# Design review of a minibinder against a Parcubacteria carbonic anhydrase

The starting design is a 70-residue minibinder: DLFDEDFDFEELTEEDMEFLEKFFAERLKRASKNPRLMARVKKRIRRILDRYGGKRNPKFREELLKLLRQ

Its target is a carbonic anhydrase from the Parcubacteria group: MSDQSSHNSQVLVLMCMDFRFHEQVVEQLKLRGIKTFDLKADAGAVKYLISSEKPAVRDWILENIEIARRLHHINAVILINHLDCGAYGGSASFQSKSEELKFHTEQLKQAKMIVGASFPDLKVGIMFAWLEDGQVTLKEL

Predicted starting complex, target first:
Amino acid sequence: MSDQSSHNSQVLVLMCMDFRFHEQVVEQLKLRGIKTFDLKADAGAVKYLISSEKPAVRDWILENIEIARRLHHINAVILINHLDCGAYGGSASFQSKSEELKFHTEQLKQAKMIVGASFPDLKVGIMFAWLEDGQVTLKEL
Amino acid sequence: DLFDEDFDFEELTEEDMEFLEKFFAERLKRASKNPRLMARVKKRIRRILDRYGGKRNPKFREELLKLLRQ
């Protein structure tokens, strides 16, 4: 039987599985005071949450948030997309980095809307990450 | 701030509201043979209706009510 007090988490973080970002995003979240969190690292991060393309994946993402709410008592979700994401076709799929940033910002806003509507009692934050010379920049949107 | 204190349905555009309507309709359709999932999706729609008075888009409120009735 699990000890409920030992399973508490404040936040579920949804980000991409992309290996270039894991360590630094976790580190930067801790520096922002987000020290205890569940991590769900899916290819494309929010892509299949907002797309009808893979409805079983969307269902599973939403179910994972419900599980974290029920079992880990989260009060917030953080959604993180990143620049040059392979699930979106990488940066090569965009005419410019400015257009890529704008696109991911809109993706994240739609995902925030879905999560907020599905879980009105949870706070939802959105962030965007990119790499410059091996350094991850993590920006709140 | 990273987190908004309240989810503000009044800031949603008409396109966002149509997207949410389609989203919940699709969720209900996929839940048609799963009574626990169906009840959970309907509970979430009811919570939206509790928080959204329909000031800007009474049609959105009406469409959500229709979803609850199926």

All structures and binding effects described here are computed predictions, not experimental findings.

The binder's N-terminal loop lays Leu2 and Phe3 on the target's strands around Ile78 and Gly125. Its first helix sets Phe19, Leu20, Phe23 and Phe24 against a largely nonpolar surface that includes target Leu62, Met113, Ile114 and Ala117. Salt bridges join binder Glu26 to target Arg58, and binder Arg27 and Arg30 to target Asp59. From the binder's second helix, Arg40 and Arg44 pair with target Glu63 and Glu66, respectively.

Each mutant is compared with the parent sequence, meaning the best design up to that point.

1. Following F3M, the binder is predicted to bind about as tightly as the parent sequence. In the binder's loop, Phe3 rests on target Ala76, Ile78, Lys123, Val124 and Gly125. Methionine instead meets target Val11 and Ala76 and makes a backbone hydrogen bond to target Lys123, while binder Phe19 picks up target Gln110. A flexible nonpolar side chain apparently finds a comparable fit. Phe3 stays.

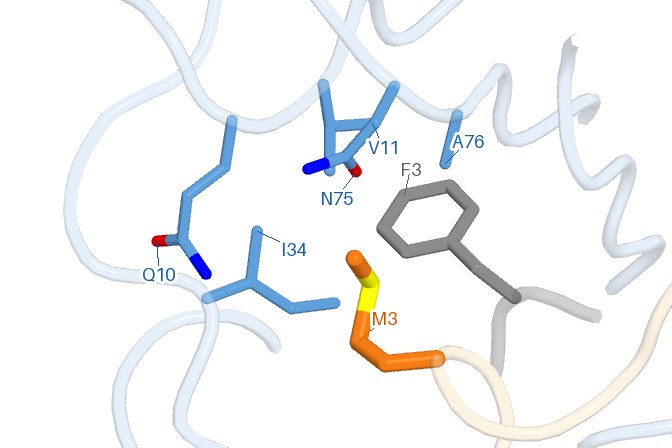
F3M near target Val11, Ile34 and Ala76, with the old binder laid onto the new pose, the old side chain gray, the new one orange and target residues blue. Dashes in these pictures mark polar contacts in a single prediction; only those that persist from model to model count as bonds in the text.

2. The L37K mutant's modelled binding roughly parallels that of the parent sequence. Leu37, in the binder's second helix, has no lasting contact with the target, and lysine only grazes target Asp59, forming no salt bridge. Binder Phe24 and Arg44 lose their packing on target Ala117 and Ser118, respectively, at no evident net cost. The mutation is not kept.

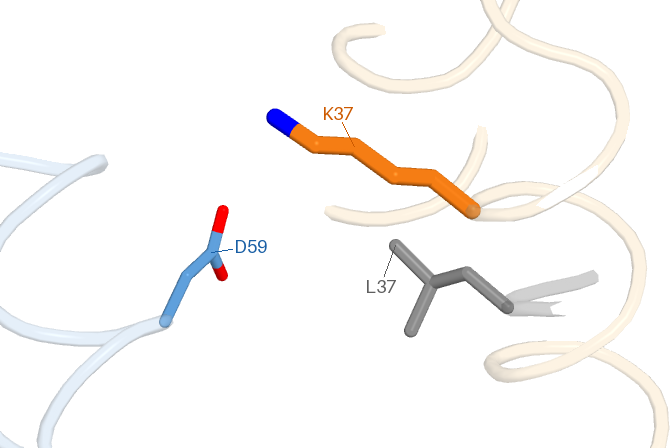
L37K beside target Asp59.

3. E5R versus the parent sequence: the predicted advantage goes to the mutant. Neither glutamate nor arginine holds a steady contact from this loop position, so direct contacts do not explain the gain. Elsewhere, binder Phe19 reaches target Gln110, and binder Arg51 forms a salt bridge with target Asp121. Reversing a charge in this acidic loop may alter how the binder settles. E5R is carried forward.

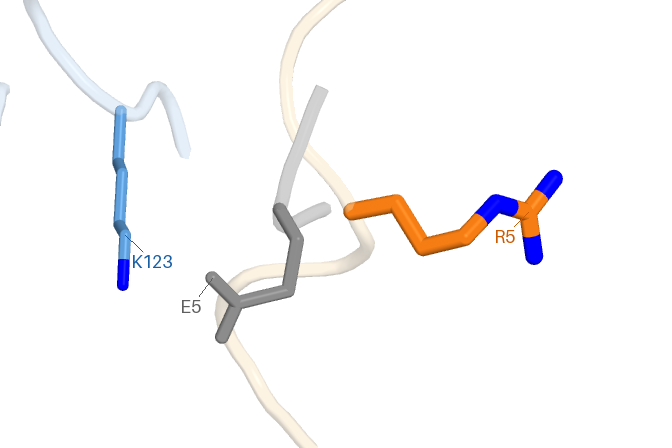
E5R with target Lys123.

4. Put simply, L20F/R44Y is expected to make the binder stick far less tightly. In the parent sequence, Leu20 of the first helix covers target Met113 and Ala117. Arg44 of the second helix, though near the like charge of target Arg69, pairs with target Glu66 and hydrogen bonds to the backbone of target Ser118. The mutant cannot be placed reliably. Crowding at position 20 or lost charge pairing at 44 could be responsible, and both mutations are dropped.

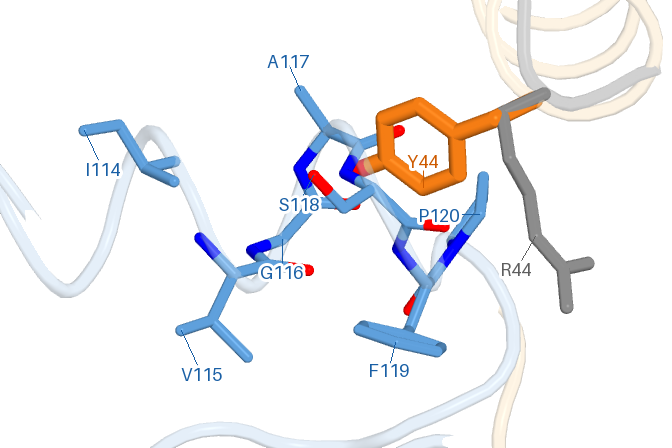
R44Y near target Ala117, Ser118, Phe119 and Pro120, with the mutant laid onto the earlier design's pose.

5. With L2N, the binder is predicted to hold the target far less tightly. Binder Leu2 nestles against Ile78, Gly125, Met127 and Glu140 on the target's strands and makes a backbone hydrogen bond to that glutamate. With asparagine, no dependable binding mode emerges. Since the side chains are similar in size, the likely problem is a polar amide on a mostly nonpolar patch. Leu2 stays.

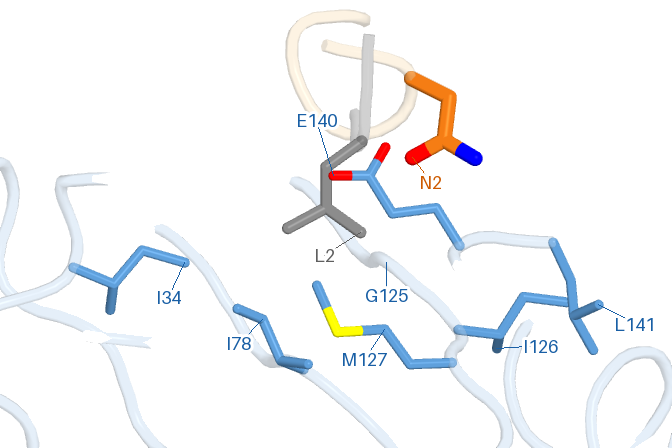
L2N among target Ile78, Gly125, Met127 and Glu140.

6. In computed binding, the L12Y mutant underperforms the parent sequence. Leu12, in the binder's loop, only brushes target Met113. Tyrosine makes fuller contact there, but binder Phe9 comes away from target Ala117. The larger ring may win its contact by displacing another part of the loop. Leu12 is retained.

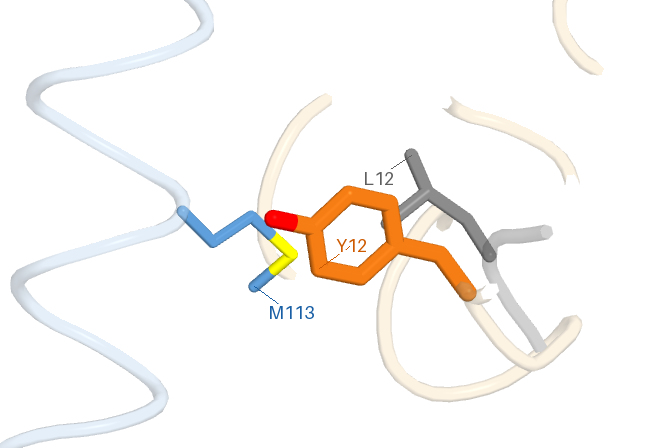
L12Y beside target Met113.

7. L2M/E26L against the parent sequence: the parent has a large predicted advantage. Methionine in the binder's loop still meets target Ile78, Met127 and Glu140 and adds target Arg32, but loses target Gly125 and the backbone hydrogen bond. In the first helix, binder Glu26 has a salt bridge with target Arg58 and a hydrogen bond to target Ser52. Leucine can form neither and merely skims the serine. Either mutation could account for the drop, and neither is kept.

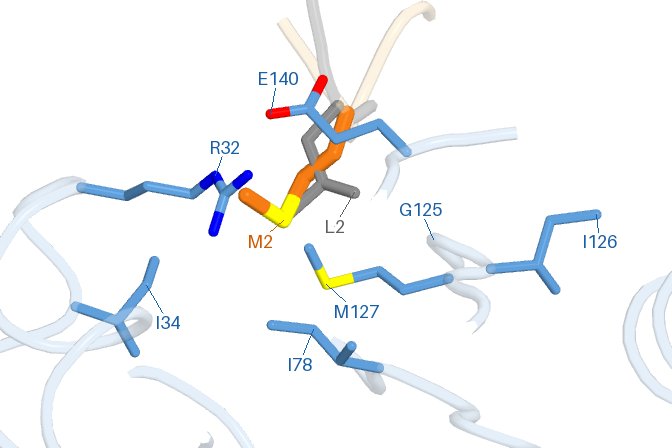
L2M among target Arg32, Ile78, Met127 and Glu140.

8. In short, L2Q/F24M is expected to loosen the binder's grip greatly. Glutamine brings a polar group to the loop position that faces target Ile78 and Met127, while methionine replaces the first-helix ring lying on target Ala117. The mutant's placement is too uncertain for its contacts to be read. The result resembles that of L2N, although a contribution from F24M cannot be excluded. Both are discarded.

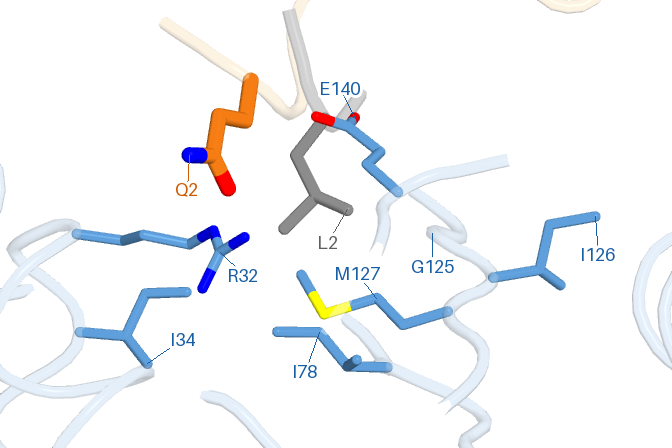
L2Q near target Ile78, Gly125, Met127 and Glu140.

9. Following F23V, the binder is predicted to bind less tightly. From the first helix, binder Phe23 spans target Arg58, Leu62 and Ile114, whereas valine falls short of Leu62. Binder Phe19, Arg30 and Arg44 gain contacts with target Ile50, Ala56 and Phe119, respectively, but these apparently do not make up for the ring's reach. Phe23 stays.

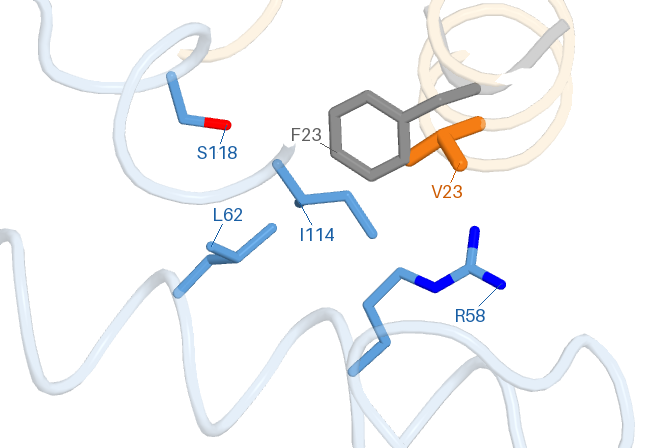
F23V among target Arg58, Leu62, Ile114 and Ser118.

10. The F3S mutant's modelled binding falls far below that of the parent sequence. Binder Phe3 covers the target's strands at Ala76, Ile78 and Lys123 through Gly125, while serine keeps no stable contact at all. Given that methionine is tolerated, this loop position seems to need nonpolar bulk, though not necessarily a ring. The mutation is dropped.

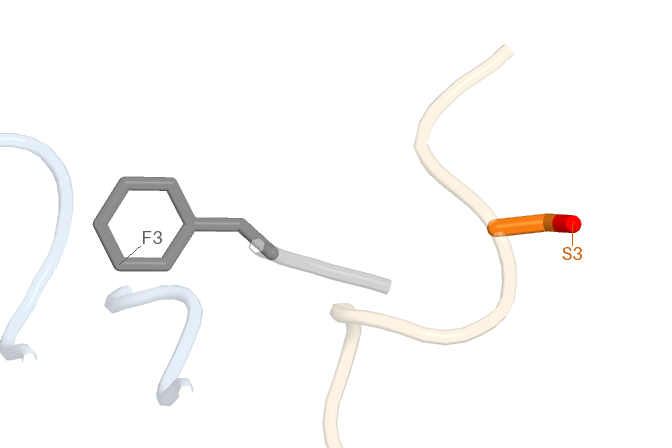
F3S with the old binder laid onto the new pose and no target residue near enough to draw.

11. L20M/F24H versus the parent sequence: the prediction strongly favors the parent. Binder Leu20 and Phe24 lie a turn apart on the first helix and together cover target Met113 and Ala117. The mutant has no trustworthy bound arrangement. A more flexible chain and a more polar ring may suit this hydrophobic surface poorly, but their effects cannot be separated. Neither is kept.

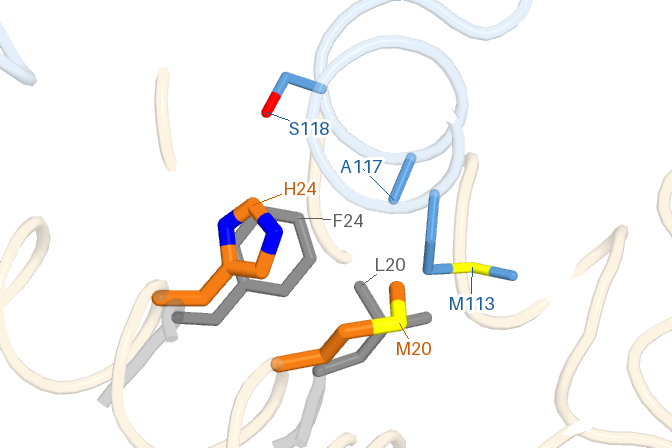
L20M/F24H near target Met113, Ala117 and Ser118.

12. Put simply, L2P is predicted to make the binder stick less tightly. Proline keeps the loop against target Met127 and Glu140 but gives up target Ile78 and Gly125. The backbone hydrogen bond also goes, possibly because proline constrains the backbone and lacks an amide hydrogen. Its remaining nonpolar contact may explain why it costs less than asparagine. Leu2 stays.

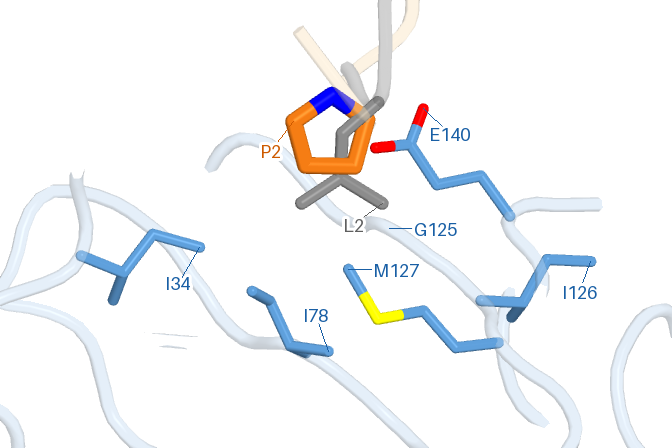
L2P with target Ile78, Gly125, Met127 and Glu140.

13. Following F7I/R47E, the binder is expected to bind more tightly. In the loop, isoleucine preserves phenylalanine's contacts with target Met113 and Gly116 and adds target Ala117. In the second helix, binder Arg47 loses its salt bridge with target Asp121, and the new glutamate scarcely reaches target Pro120. A closer fit of the branched side chain is plausible, but neither mutation is tested alone. Both are carried forward with E5R.

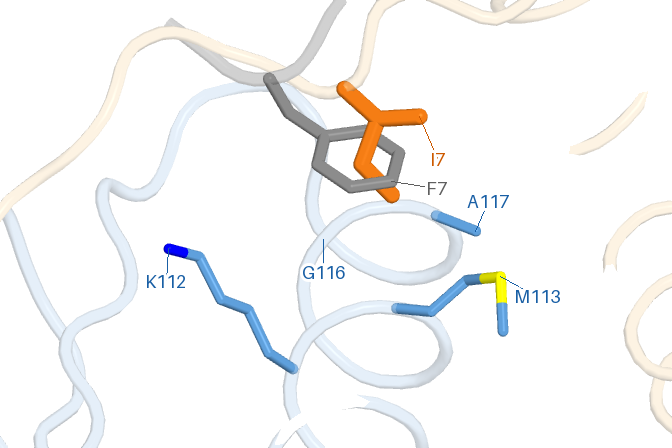
F7I beside target Lys112, Met113, Gly116 and Ala117.

14. The F23I mutant's computed binding greatly underperforms that of the parent sequence. Like valine, isoleucine touches target Arg58 and Ile114 but misses target Leu62. Binder Arg27 also loses its salt bridge with target Asp59, while binder Arg30 gains target Ala56. Hydrophobicity alone seems insufficient at this helical position without the ring's length and shape. Phe23 is retained.

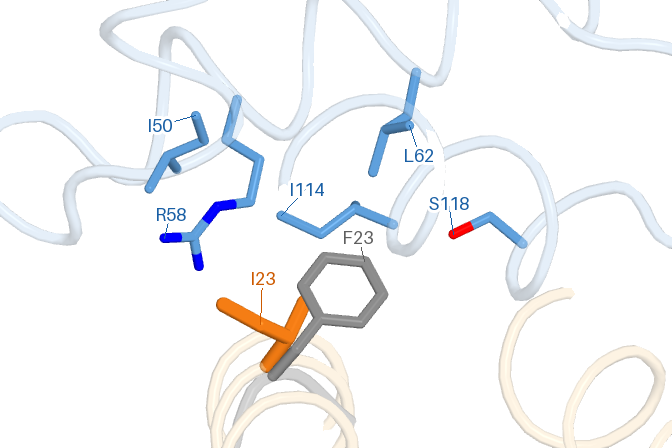
F23I among target Ile50, Arg58, Leu62 and Ile114.

15. D4E/L12Y against the parent sequence: the predicted advantage lies with the parent. Binder Asp4 forms a salt bridge with target Lys112, which the longer glutamate fails to hold despite having the same charge. Binder Tyr12 again leans on target Met113, while binder Ile7 loses that contact. L12Y is unfavorable by itself in the earlier parent, so the share due to D4E is unclear. Neither loop mutation is kept.

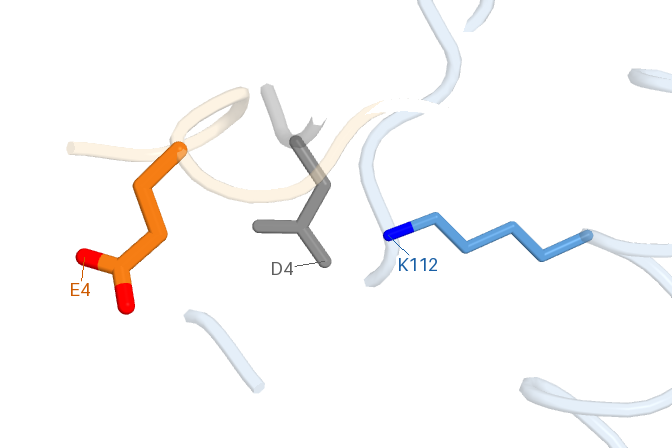
D4E beside target Lys112.

16. In short, R30Y is predicted to make the binder stick more tightly. Arg30, on the binder's first helix, touches target Pro55 and forms a salt bridge with target Asp59. Tyrosine trades that charge pair for packing across target Pro55, Ala56 and Asp59. Binder Arg27 keeps its own salt bridge to the aspartate and now lies against it too. A flat ring probably suits this surface when the charge already has a partner. R30Y is carried forward.

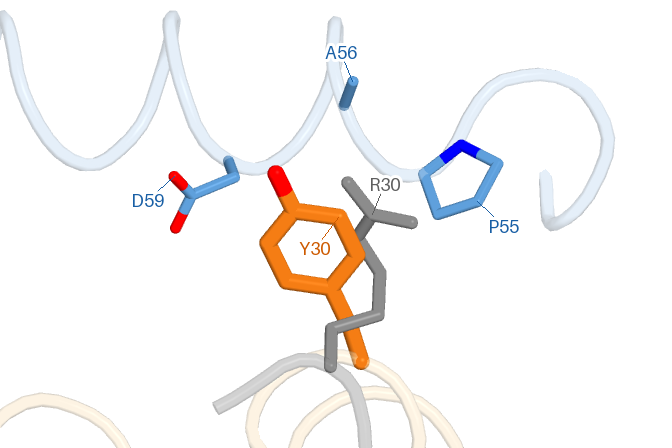
R30Y with target Pro55, Ala56 and Asp59.

17. With F23V, now made alongside Tyr30, the binder is expected to bind less tightly. Valine again misses target Leu62. Binder Arg27 leaves target Asp59 for a hydrogen bond to target Ser118, against which binder Arg44 no longer rests. New contacts from binder Leu20 to target Ala117 and from binder Leu37 to target Asp59 apparently do not compensate. Phe23 stays.

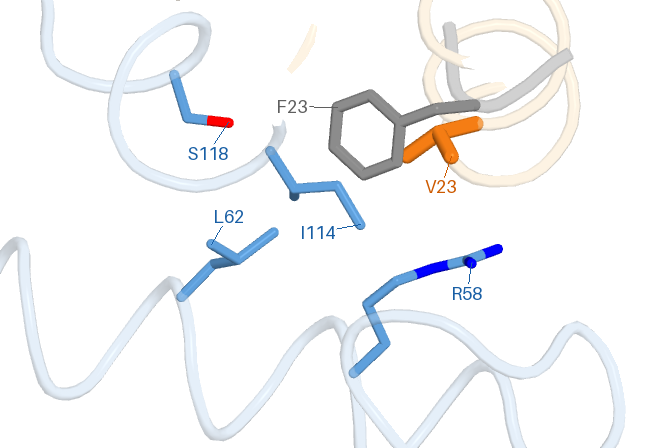
F23V near target Arg58, Leu62, Ile114 and Ser118.

The best design overall is mutant 16, which carries E5R/F7I/R30Y/R47E and is predicted to bind far better than the start, with a confidently modelled interface. Its sequence is: DLFDRDIDFEELTEEDMEFLEKFFAERLKYASKNPRLMARVKKRIREILDRYGGKRNPKFREELLKLLRQ

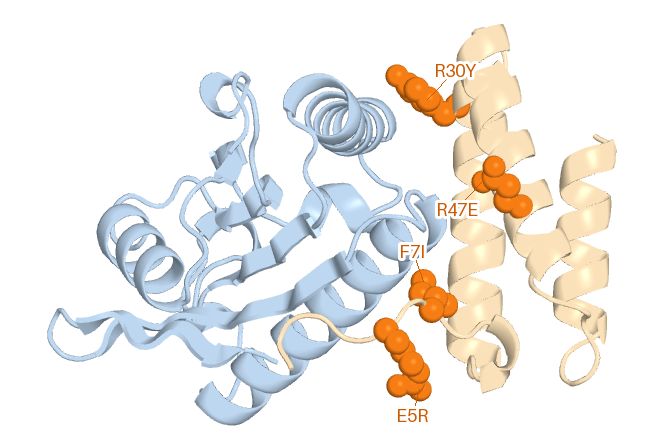
The whole final complex, with the target pale blue, the binder pale orange and the side chains of E5R/F7I/R30Y/R47E as orange spheres.

The predictions favor a binder that covers both the target's strands and its helices with nonpolar side chains. On the strands, they favor leucine at binder position 2 and a large hydrophobic residue, phenylalanine or methionine, at position 3. On the helices, they favor phenylalanine at binder position 23, reaching target Leu62, and tyrosine at 30, over target Pro55 and Ala56. Binder Phe19, Leu20 and Phe24 cover the surface around target Met113 and Ala117, although none is mutated alone.

Around this core, the favored design pairs binder Asp4 with target Lys112, binder Glu26 with target Arg58, binder Arg27 with target Asp59 and binder Arg40 with target Glu63. Binder Arg44 hydrogen bonds to the backbone of target Ala117. Binder Arg5 is favored without a steady contact of its own, and binder Ile7 and Glu47 are supported only as a pair.

In the binder, the predictions argue against polar side chains at positions 2 and 3, proline at 2, tyrosine at 12, and valine or isoleucine at 23. The paired mutations involving positions 4, 20, 24, 26 and 44 also lower predicted binding, which calls for caution there without showing what each position contributes.